Mutating a minibinder against a transglycosylase SLT domain-containing protein

Target sequence: MGITPAYGYNPNIESYKLYAHMKLLNDKQYRCLVTLWNLESKWNPKADNPKSSAYGIPQLLNMSETNPYKQIDLGIKYITYHKIYKGDMCKALERHKKVGHY

Starting binder sequence: DDLSPEELAELKREMLKLLKEMKRRARRRLAAGAKLVVGKGSPYYFTDAEIDEAIAEVLPDASEKIRRRVRRLVRLKQRRAIASPAWPEALENV

Backbone model:
Amino acid sequence: MGITPAYGYNPNIESYKLYAHMKLLNDKQYRCLVTLWNLESKWNPKADNPKSSAYGIPQLLNMSETNPYKQIDLGIKYITYHKIYKGDMCKALERHKKVGHY
Amino acid sequence: DDLSPEELAELKREMLKLLKEMKRRARRRLAAGAKLVVGKGSPYYFTDAEIDEAIAEVLPDASEKIRRRVRRLVRLKQRRAIASPAWPEALENV
């Protein structure tokens, strides 16, 4: 199946989501993370915000990592060790819905 | 079988151990000459018996509750994804 790339679309998104699912194991957390990173980057590991240092699938500031799976690990780690979210992907999504970032 | 936050953390650690063992075994199959194909012929495909053996080998300290959940989840994910190149790709990156 040929999928035409647009703005850095990556056809391996199925494998990125499967990887994230295996790391989270909780379906509700997984669904929240999928929604969040669709809003942030459409799961494109090459997503580059021209107005900030946000980069990659999780759109973390100052991210230099280019490997999609390591980006996923870093994004999950950021939410996991965040003082407010404390590993709750749905709290990160709620923040994004309120203020446009997490 | 509701999991406490501590049990969920244990599940994640034990699942990662199993996934890494499956990656190691798939890499050994490739080194022995297996061909990378999708489906049940894939070196990344593991039968129920192979999954059970790997769980017994690498999760000896996990509770029965956690071993049952790991077994169920990996079997389900493999069944759903084995016909896709996403399964080998995801396993290779654990």
């Amino acid at each position: 199946m040929g999928i035409t790339p647009a703005y850095g679309y990556n056809p391996n998104i199925e494998s990125y989501k499967l990887y994230a699912h295996m790391k989270l194991l909780n379906d509700k957390q997984y669904r929240c993370l999928v929604t969040l990173w669709n809003l942030e980057s459409k799961w494109n590991p090459k997503a580059d915000n021209p107005k900030s240092s946000a980069y990659g699938i999780p759109q973390l500031l100052n991210m230099s990592e280019t490997n999609p799976y390591k980006q996923i690990d870093l994004g999950i780690k950021y939410i996991t060790y965040h003082k407010i979210y404390k590993g709750d992907m749905c709290k990160a999504l709620e923040r994004h819905k309120k203020v446009g970032h997490y | 079988d509701d999991l406490s936050p501590e049990e969920l953390a244990e599940l994640k650690r034990e699942m990662l151990k199993l996934l890494k063992e499956m990656k190691r075994r798939a890499r050994r199959r490739l080194a022995a000459g297996a061909k990378l194909v999708v489906g049940k012929g894939s070196p990344y495909y593991f039968t129920d018996a192979e999954i059970d053996e790997a769980i017994a080998e690498v999760l000896p300290d996990a509770s029965e509750k956690i071993r049952r959940r790991v077994r169920r989840l990996v079997r389900l994910k493999q069944r759903r994804a084995i016909a896709s190149p996403a399964w080998p790709e995801a396993l290779e990156n654990v």

All structures and changes in binding described here were computational predictions, and none was confirmed by experiment.

1. The first mutant put isoleucine in place of the binder's Leu11 and Lys77, and tryptophan in place of Asn93. It underperformed the starting design, the initial baseline, in silico. Ile11 lost hold of target Leu25, and Ile77 kept its packing on target Met22 but could not hydrogen-bond to His21. Trp93 added target Asn67 to its neighbors Tyr19 and Tyr69. The binder shifted and gained contacts elsewhere, so no single mutation could be blamed.

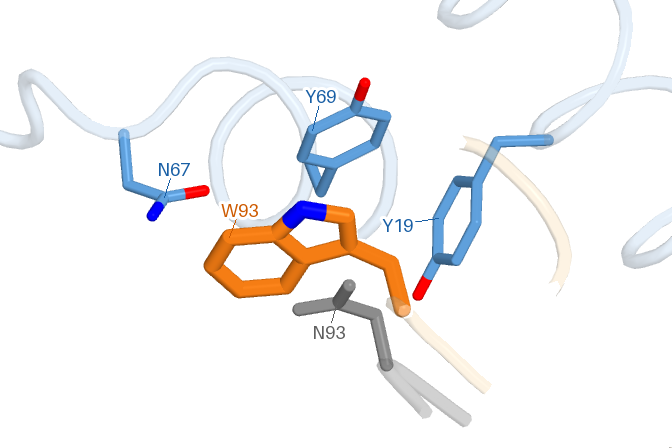
Tryptophan (orange, new) in place of Asn93 (gray, old), with target Tyr19, Asn67 and Tyr69 (blue). The close-ups each come from a single predicted structure, whose polar contacts are dashed; the text counts only contacts that most of the models share.

2. Arginine in place of Ala86, in binder helix 4, was predicted to diminish binding. Like alanine, it lay against target Glu14 and Ser15, and it also reached Leu18 and formed a salt bridge with Glu14. However, binder Ser84 lost its hydrogen bond to that glutamate, suggesting that the arginine displaced a more useful interaction.

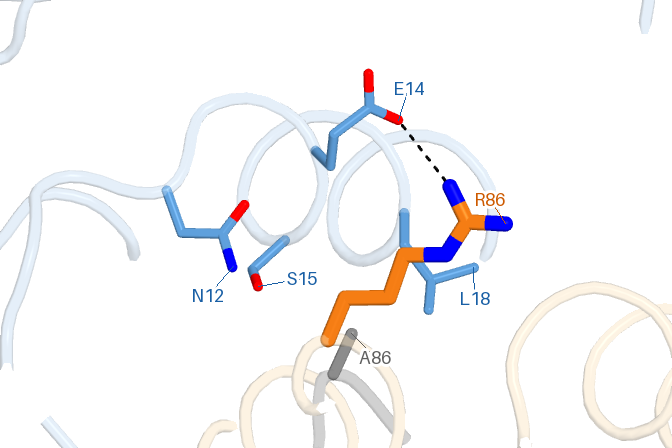
Arginine in place of Ala86, with target Asn12, Glu14, Ser15 and Leu18.

3. Threonine in place of Ser84, in a binder loop, was predicted to be severely damaging. Serine had hydrogen-bonded to target Glu14, whereas the mutant could not be placed reliably on the target. Threonine retains a hydroxyl, so its extra methyl group may have crowded the loop.

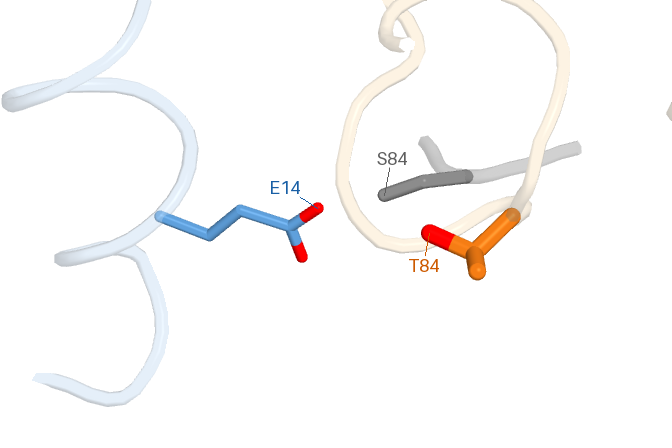
Threonine in place of Ser84, overlaid on the earlier design's pose, with target Glu14.

4. With phenylalanine in place of Ala90, in binder helix 4, the mutant outperformed the baseline in silico and replaced it. The ring kept alanine's contacts with target Leu18 and Tyr19 and extended to Met22, probably covering more of this hydrophobic patch. A backbone hydrogen bond to target Ser15 also appeared, while binder Asn93 lost contact with Tyr19.

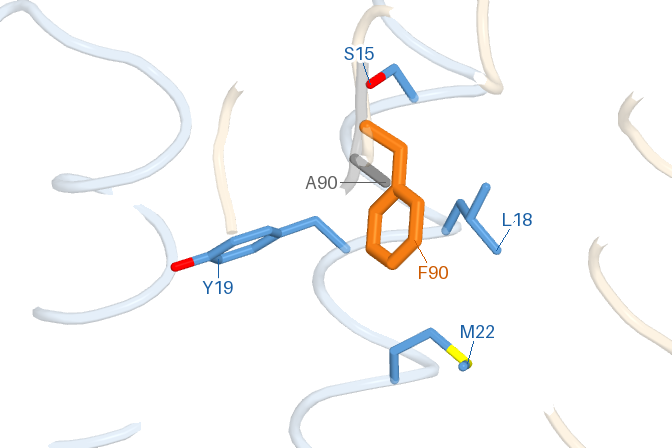
Phenylalanine in place of Ala90, with target Ser15, Leu18, Tyr19 and Met22.

5. Histidine in place of Leu8, glutamine in place of Lys12 and lysine in place of Phe90 were together predicted to destabilize the complex greatly. No dependable binding arrangement emerged. The original helix 1 residues had rested on target Leu25, with Lys12 also reaching Leu24. A charge facing the hydrophobic patch at binder position 90 was a plausible cause, although it was not tested alone.

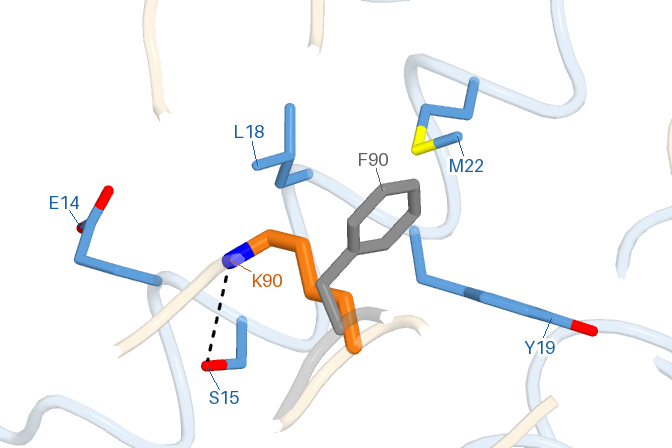
Lysine in place of Phe90, with target Glu14, Ser15, Leu18, Tyr19 and Met22.

6. Tryptophan in place of Lys77, in binder helix 3, was predicted to diminish binding sharply. Lysine had lain along target His21 and Met22 and hydrogen-bonded to the histidine. The mutant's position on the target was uncertain, so the bulky ring may have been hard to accommodate in this particular baseline.

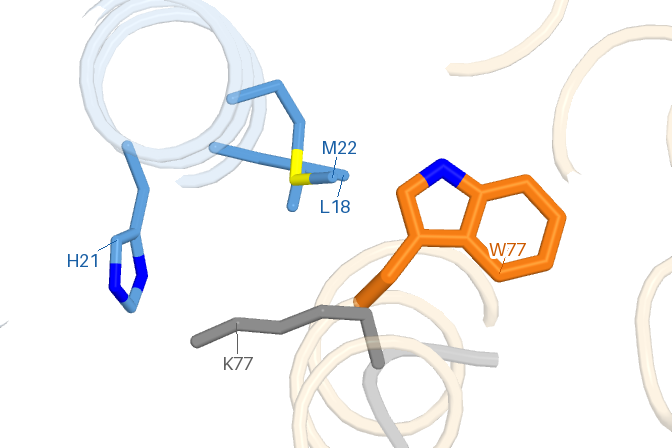
Tryptophan in place of Lys77, with target Leu18, His21 and Met22.

7. Tyrosine in place of Ala81, also in helix 3, was predicted to boost binding, and this mutant became the baseline. Alanine had only grazed target Leu18, whereas tyrosine packed against both Leu18 and Glu14. The larger side chain apparently filled unused space, outweighing the loss of contact between binder Leu19 and target Met22.

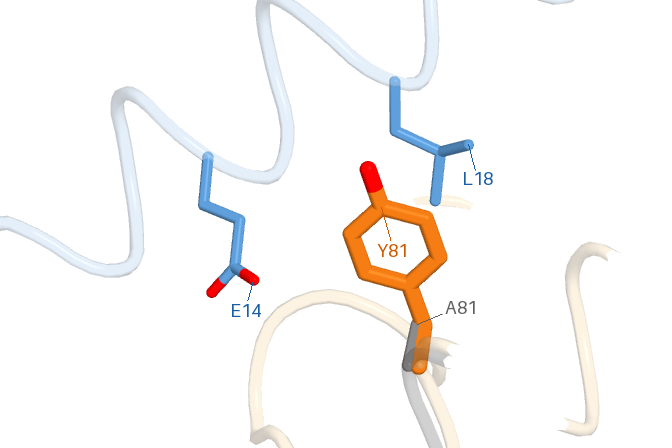
Tyrosine in place of Ala81, with target Glu14 and Leu18.

8. Tyrosine in place of Leu8, in binder helix 1, was predicted to be tolerated, with no clear gain, and was not retained. Both side chains rested on target Leu25, and binder Leu19 regained target Met22. Either an aliphatic or an aromatic surface seemed adequate here.

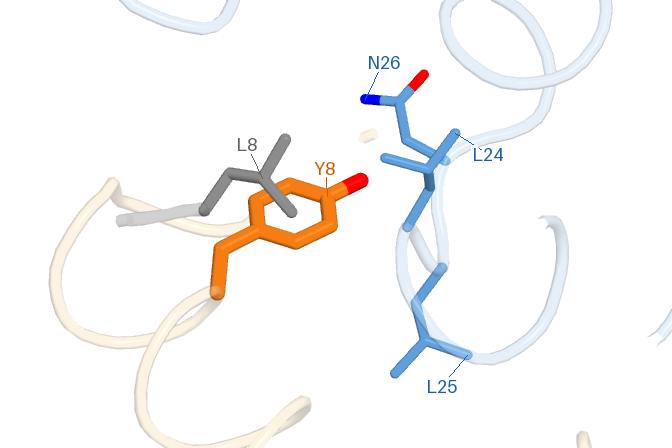
Tyrosine in place of Leu8, with target Leu24, Leu25 and Asn26.

9. Glutamine in place of Glu89, in binder helix 4, performed about as well as the baseline in silico and was not carried forward. The amide kept glutamate's hydrogen bond to target Tyr69 and added bonds to Asn12 and Ser15, while binder Phe90 lost its backbone bond to Ser15. The negative charge thus appeared dispensable, and the rearranged bonding brought no net benefit.

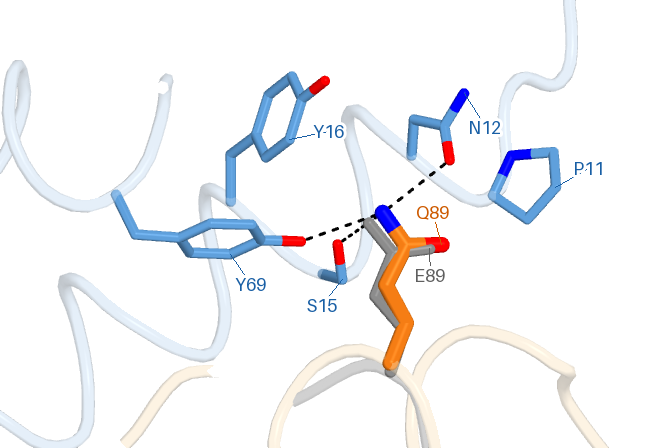
Glutamine in place of Glu89, with target Pro11, Asn12, Ser15, Tyr16 and Tyr69.

10. A mutant with valine in place of Leu11, leucine in place of Ala86 and proline in place of Phe90 underperformed the baseline by a wide margin in silico. The binder adopted a different pose, in which none of these residues kept a stable contact with the target. Proline removes both the aromatic ring and a backbone hydrogen-bond donor and may have distorted helix 4, but its effect was not isolated.

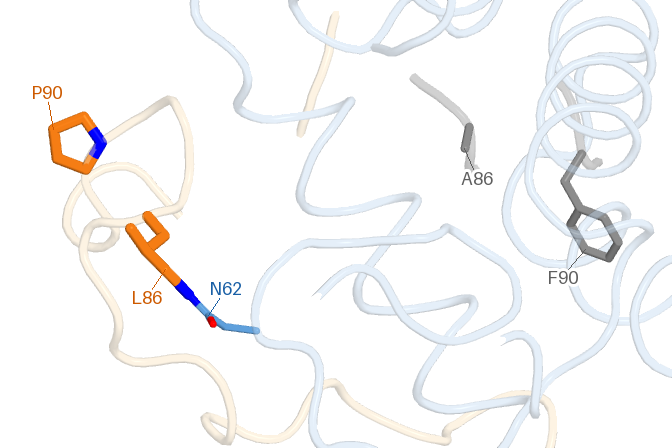
Proline in place of Phe90 and leucine in place of Ala86, with the old binder overlaid on the new pose and target Asn62 shown.

11. Lysine in place of Val94, the binder's last residue, was predicted to be highly damaging. Both side chains only brushed target Tyr19. Binder Phe90 lost its backbone bond to target Ser15, but mutant 9 had tolerated that loss, so the contacts did not explain the large penalty.

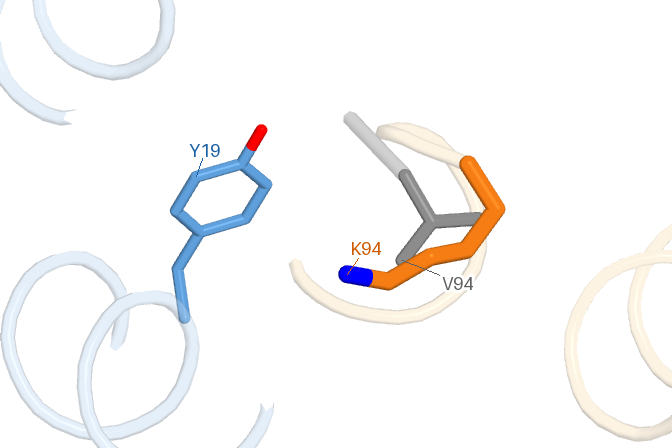
Lysine in place of Val94, with target Tyr19.

12. Leucine in place of Tyr81 was predicted to destabilize the complex. It preserved the packing on target Leu18 but no longer reached Glu14. Together with the earlier alanine, this suggested that the position benefited from the size of the ring as well as from hydrophobicity.

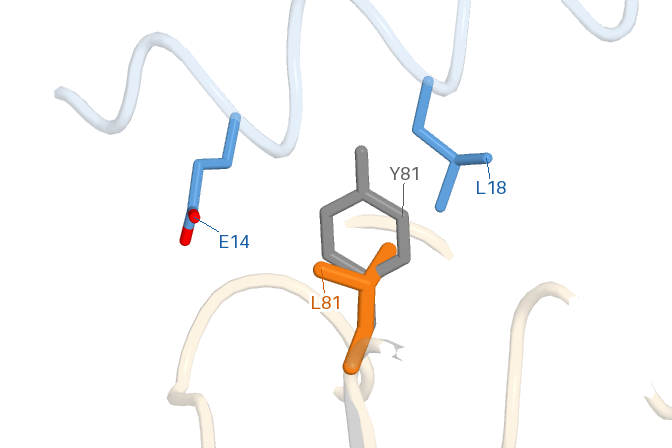
Leucine in place of Tyr81, with the old binder overlaid on the new pose and target Glu14 and Leu18 shown.

13. With serine in place of Phe90, predicted binding diminished drastically, and no reliable complex was obtained. A small polar side chain presumably could not replace the ring's coverage of target Leu18, Tyr19 and Met22. This single mutation supported the importance of nonpolar packing at binder position 90.

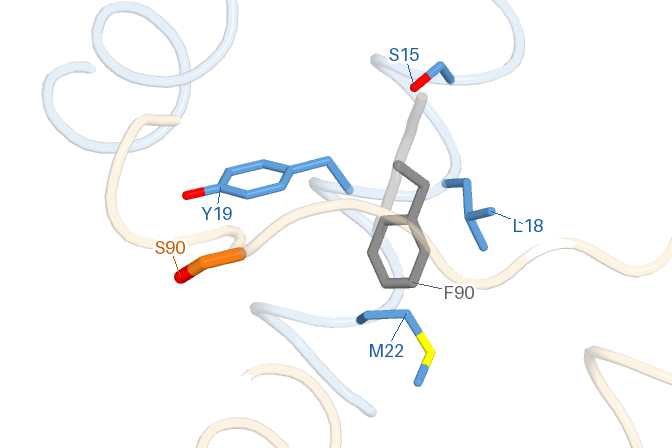
Serine in place of Phe90, overlaid on the earlier design's pose, with target Ser15, Leu18, Tyr19 and Met22.

14. Lysine in place of Asn93, in binder helix 4, was predicted to destabilize the complex markedly. It kept asparagine's contact with target Tyr69 and added Tyr19, while binder Phe90 again lost its backbone bond to Ser15. These changes hardly accounted for the result, although mutant 11 likewise hinted that positive charge was unwelcome at this end of the binder.

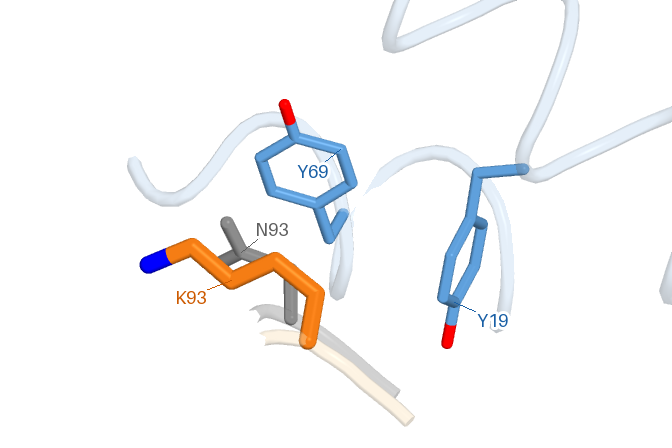
Lysine in place of Asn93, with target Tyr19 and Tyr69.

15. Arginine in place of Lys77, tryptophan in place of Tyr81 and tyrosine in place of Phe90 gave a mutant that greatly underperformed in silico. Arg77 kept the hydrogen bond to target His21 and gained a salt bridge with Asp27, but left Leu18. Trp81 kept tyrosine's partners, whereas Tyr90 lost target Tyr19 and Ser15. The binder shifted, separating its Lys12 and Met15 from target Leu24 and Leu25, respectively. Individually conservative mutations thus seemed to disturb the fit when combined.

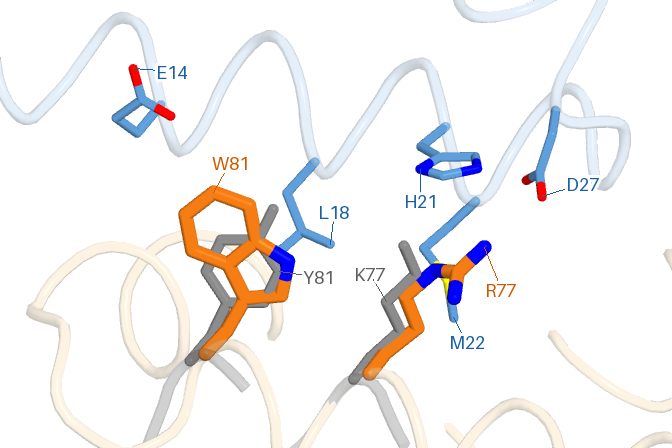
Arginine in place of Lys77 and tryptophan in place of Tyr81, with target Glu14, Leu18, His21, Met22 and Asp27.

16. Threonine in place of Ser4, tryptophan in place of Lys77 and leucine in place of Glu89 were together predicted to be advantageous, and all were retained. Binder position 4 made no lasting target contact with either side chain. Trp77 gave up the hydrogen bond to target His21 but packed across Leu18, His21, Met22 and Leu25, and Leu89 traded target Ser15 and Tyr69 for Pro11 and Asn12. Binder Leu19 and Val94 gained target Met22, and Ala86 gained Pro11, while Tyr81 lost Glu14, Met15 lost Met22 and Phe90 lost its bond to Ser15. Greater nonpolar packing may have compensated, although no mutation could be credited alone. Since Trp77 had been damaging in mutant 6, its effect apparently depended on Tyr81 or the accompanying mutations.

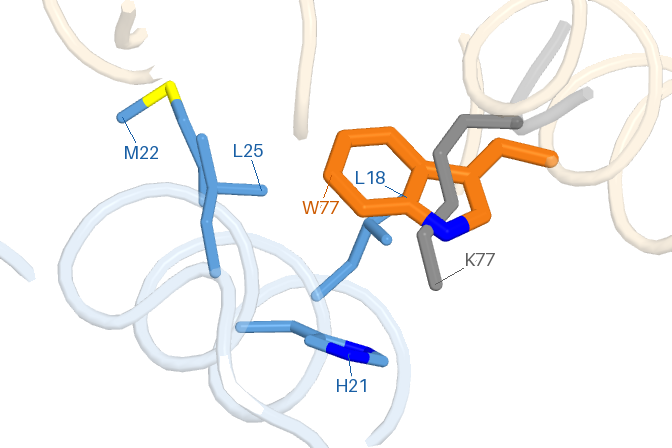
Tryptophan in place of Lys77, with target Leu18, His21, Met22 and Leu25.

Mutant 16 was the best design overall. Carrying Thr4, Trp77, Tyr81, Leu89 and Phe90, it far outperformed the starting binder in silico, with a confidently modelled interface.

Final binder sequence: DDLTPEELAELKREMLKLLKEMKRRARRRLAAGAKLVVGKGSPYYFTDAEIDEAIAEVLPDASEKIRRRVRRLVRLWQRRYIASPAWPLFLENV

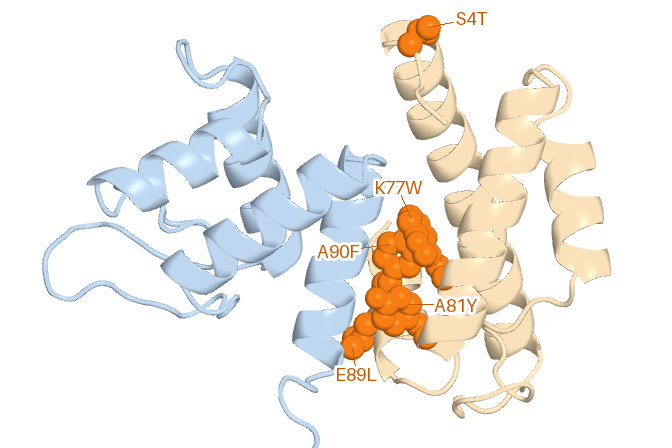
The final complex, with the target in pale blue, the binder in pale orange and side chains that differ from the start as orange spheres.

The predictions favored broad nonpolar coverage of target Leu18, Tyr19, Met22 and Leu25. On the binder, this meant phenylalanine at 90, tyrosine at 81 and helix 1 residues such as Leu11 and Met15 against target Leu25, with leucine or tyrosine acceptable at 8. Tryptophan at 77 was favored only in the final combination, which included leucine at 89. Near target Glu14, the predictions preferred a hydrogen-bonding serine at binder position 84 and alanine at 86. They disfavored threonine at 84, arginine at 86, a small polar residue at 90 and lysine at 93 or 94. Added salt bridges or hydrogen bonds were not enough in themselves to improve predicted binding.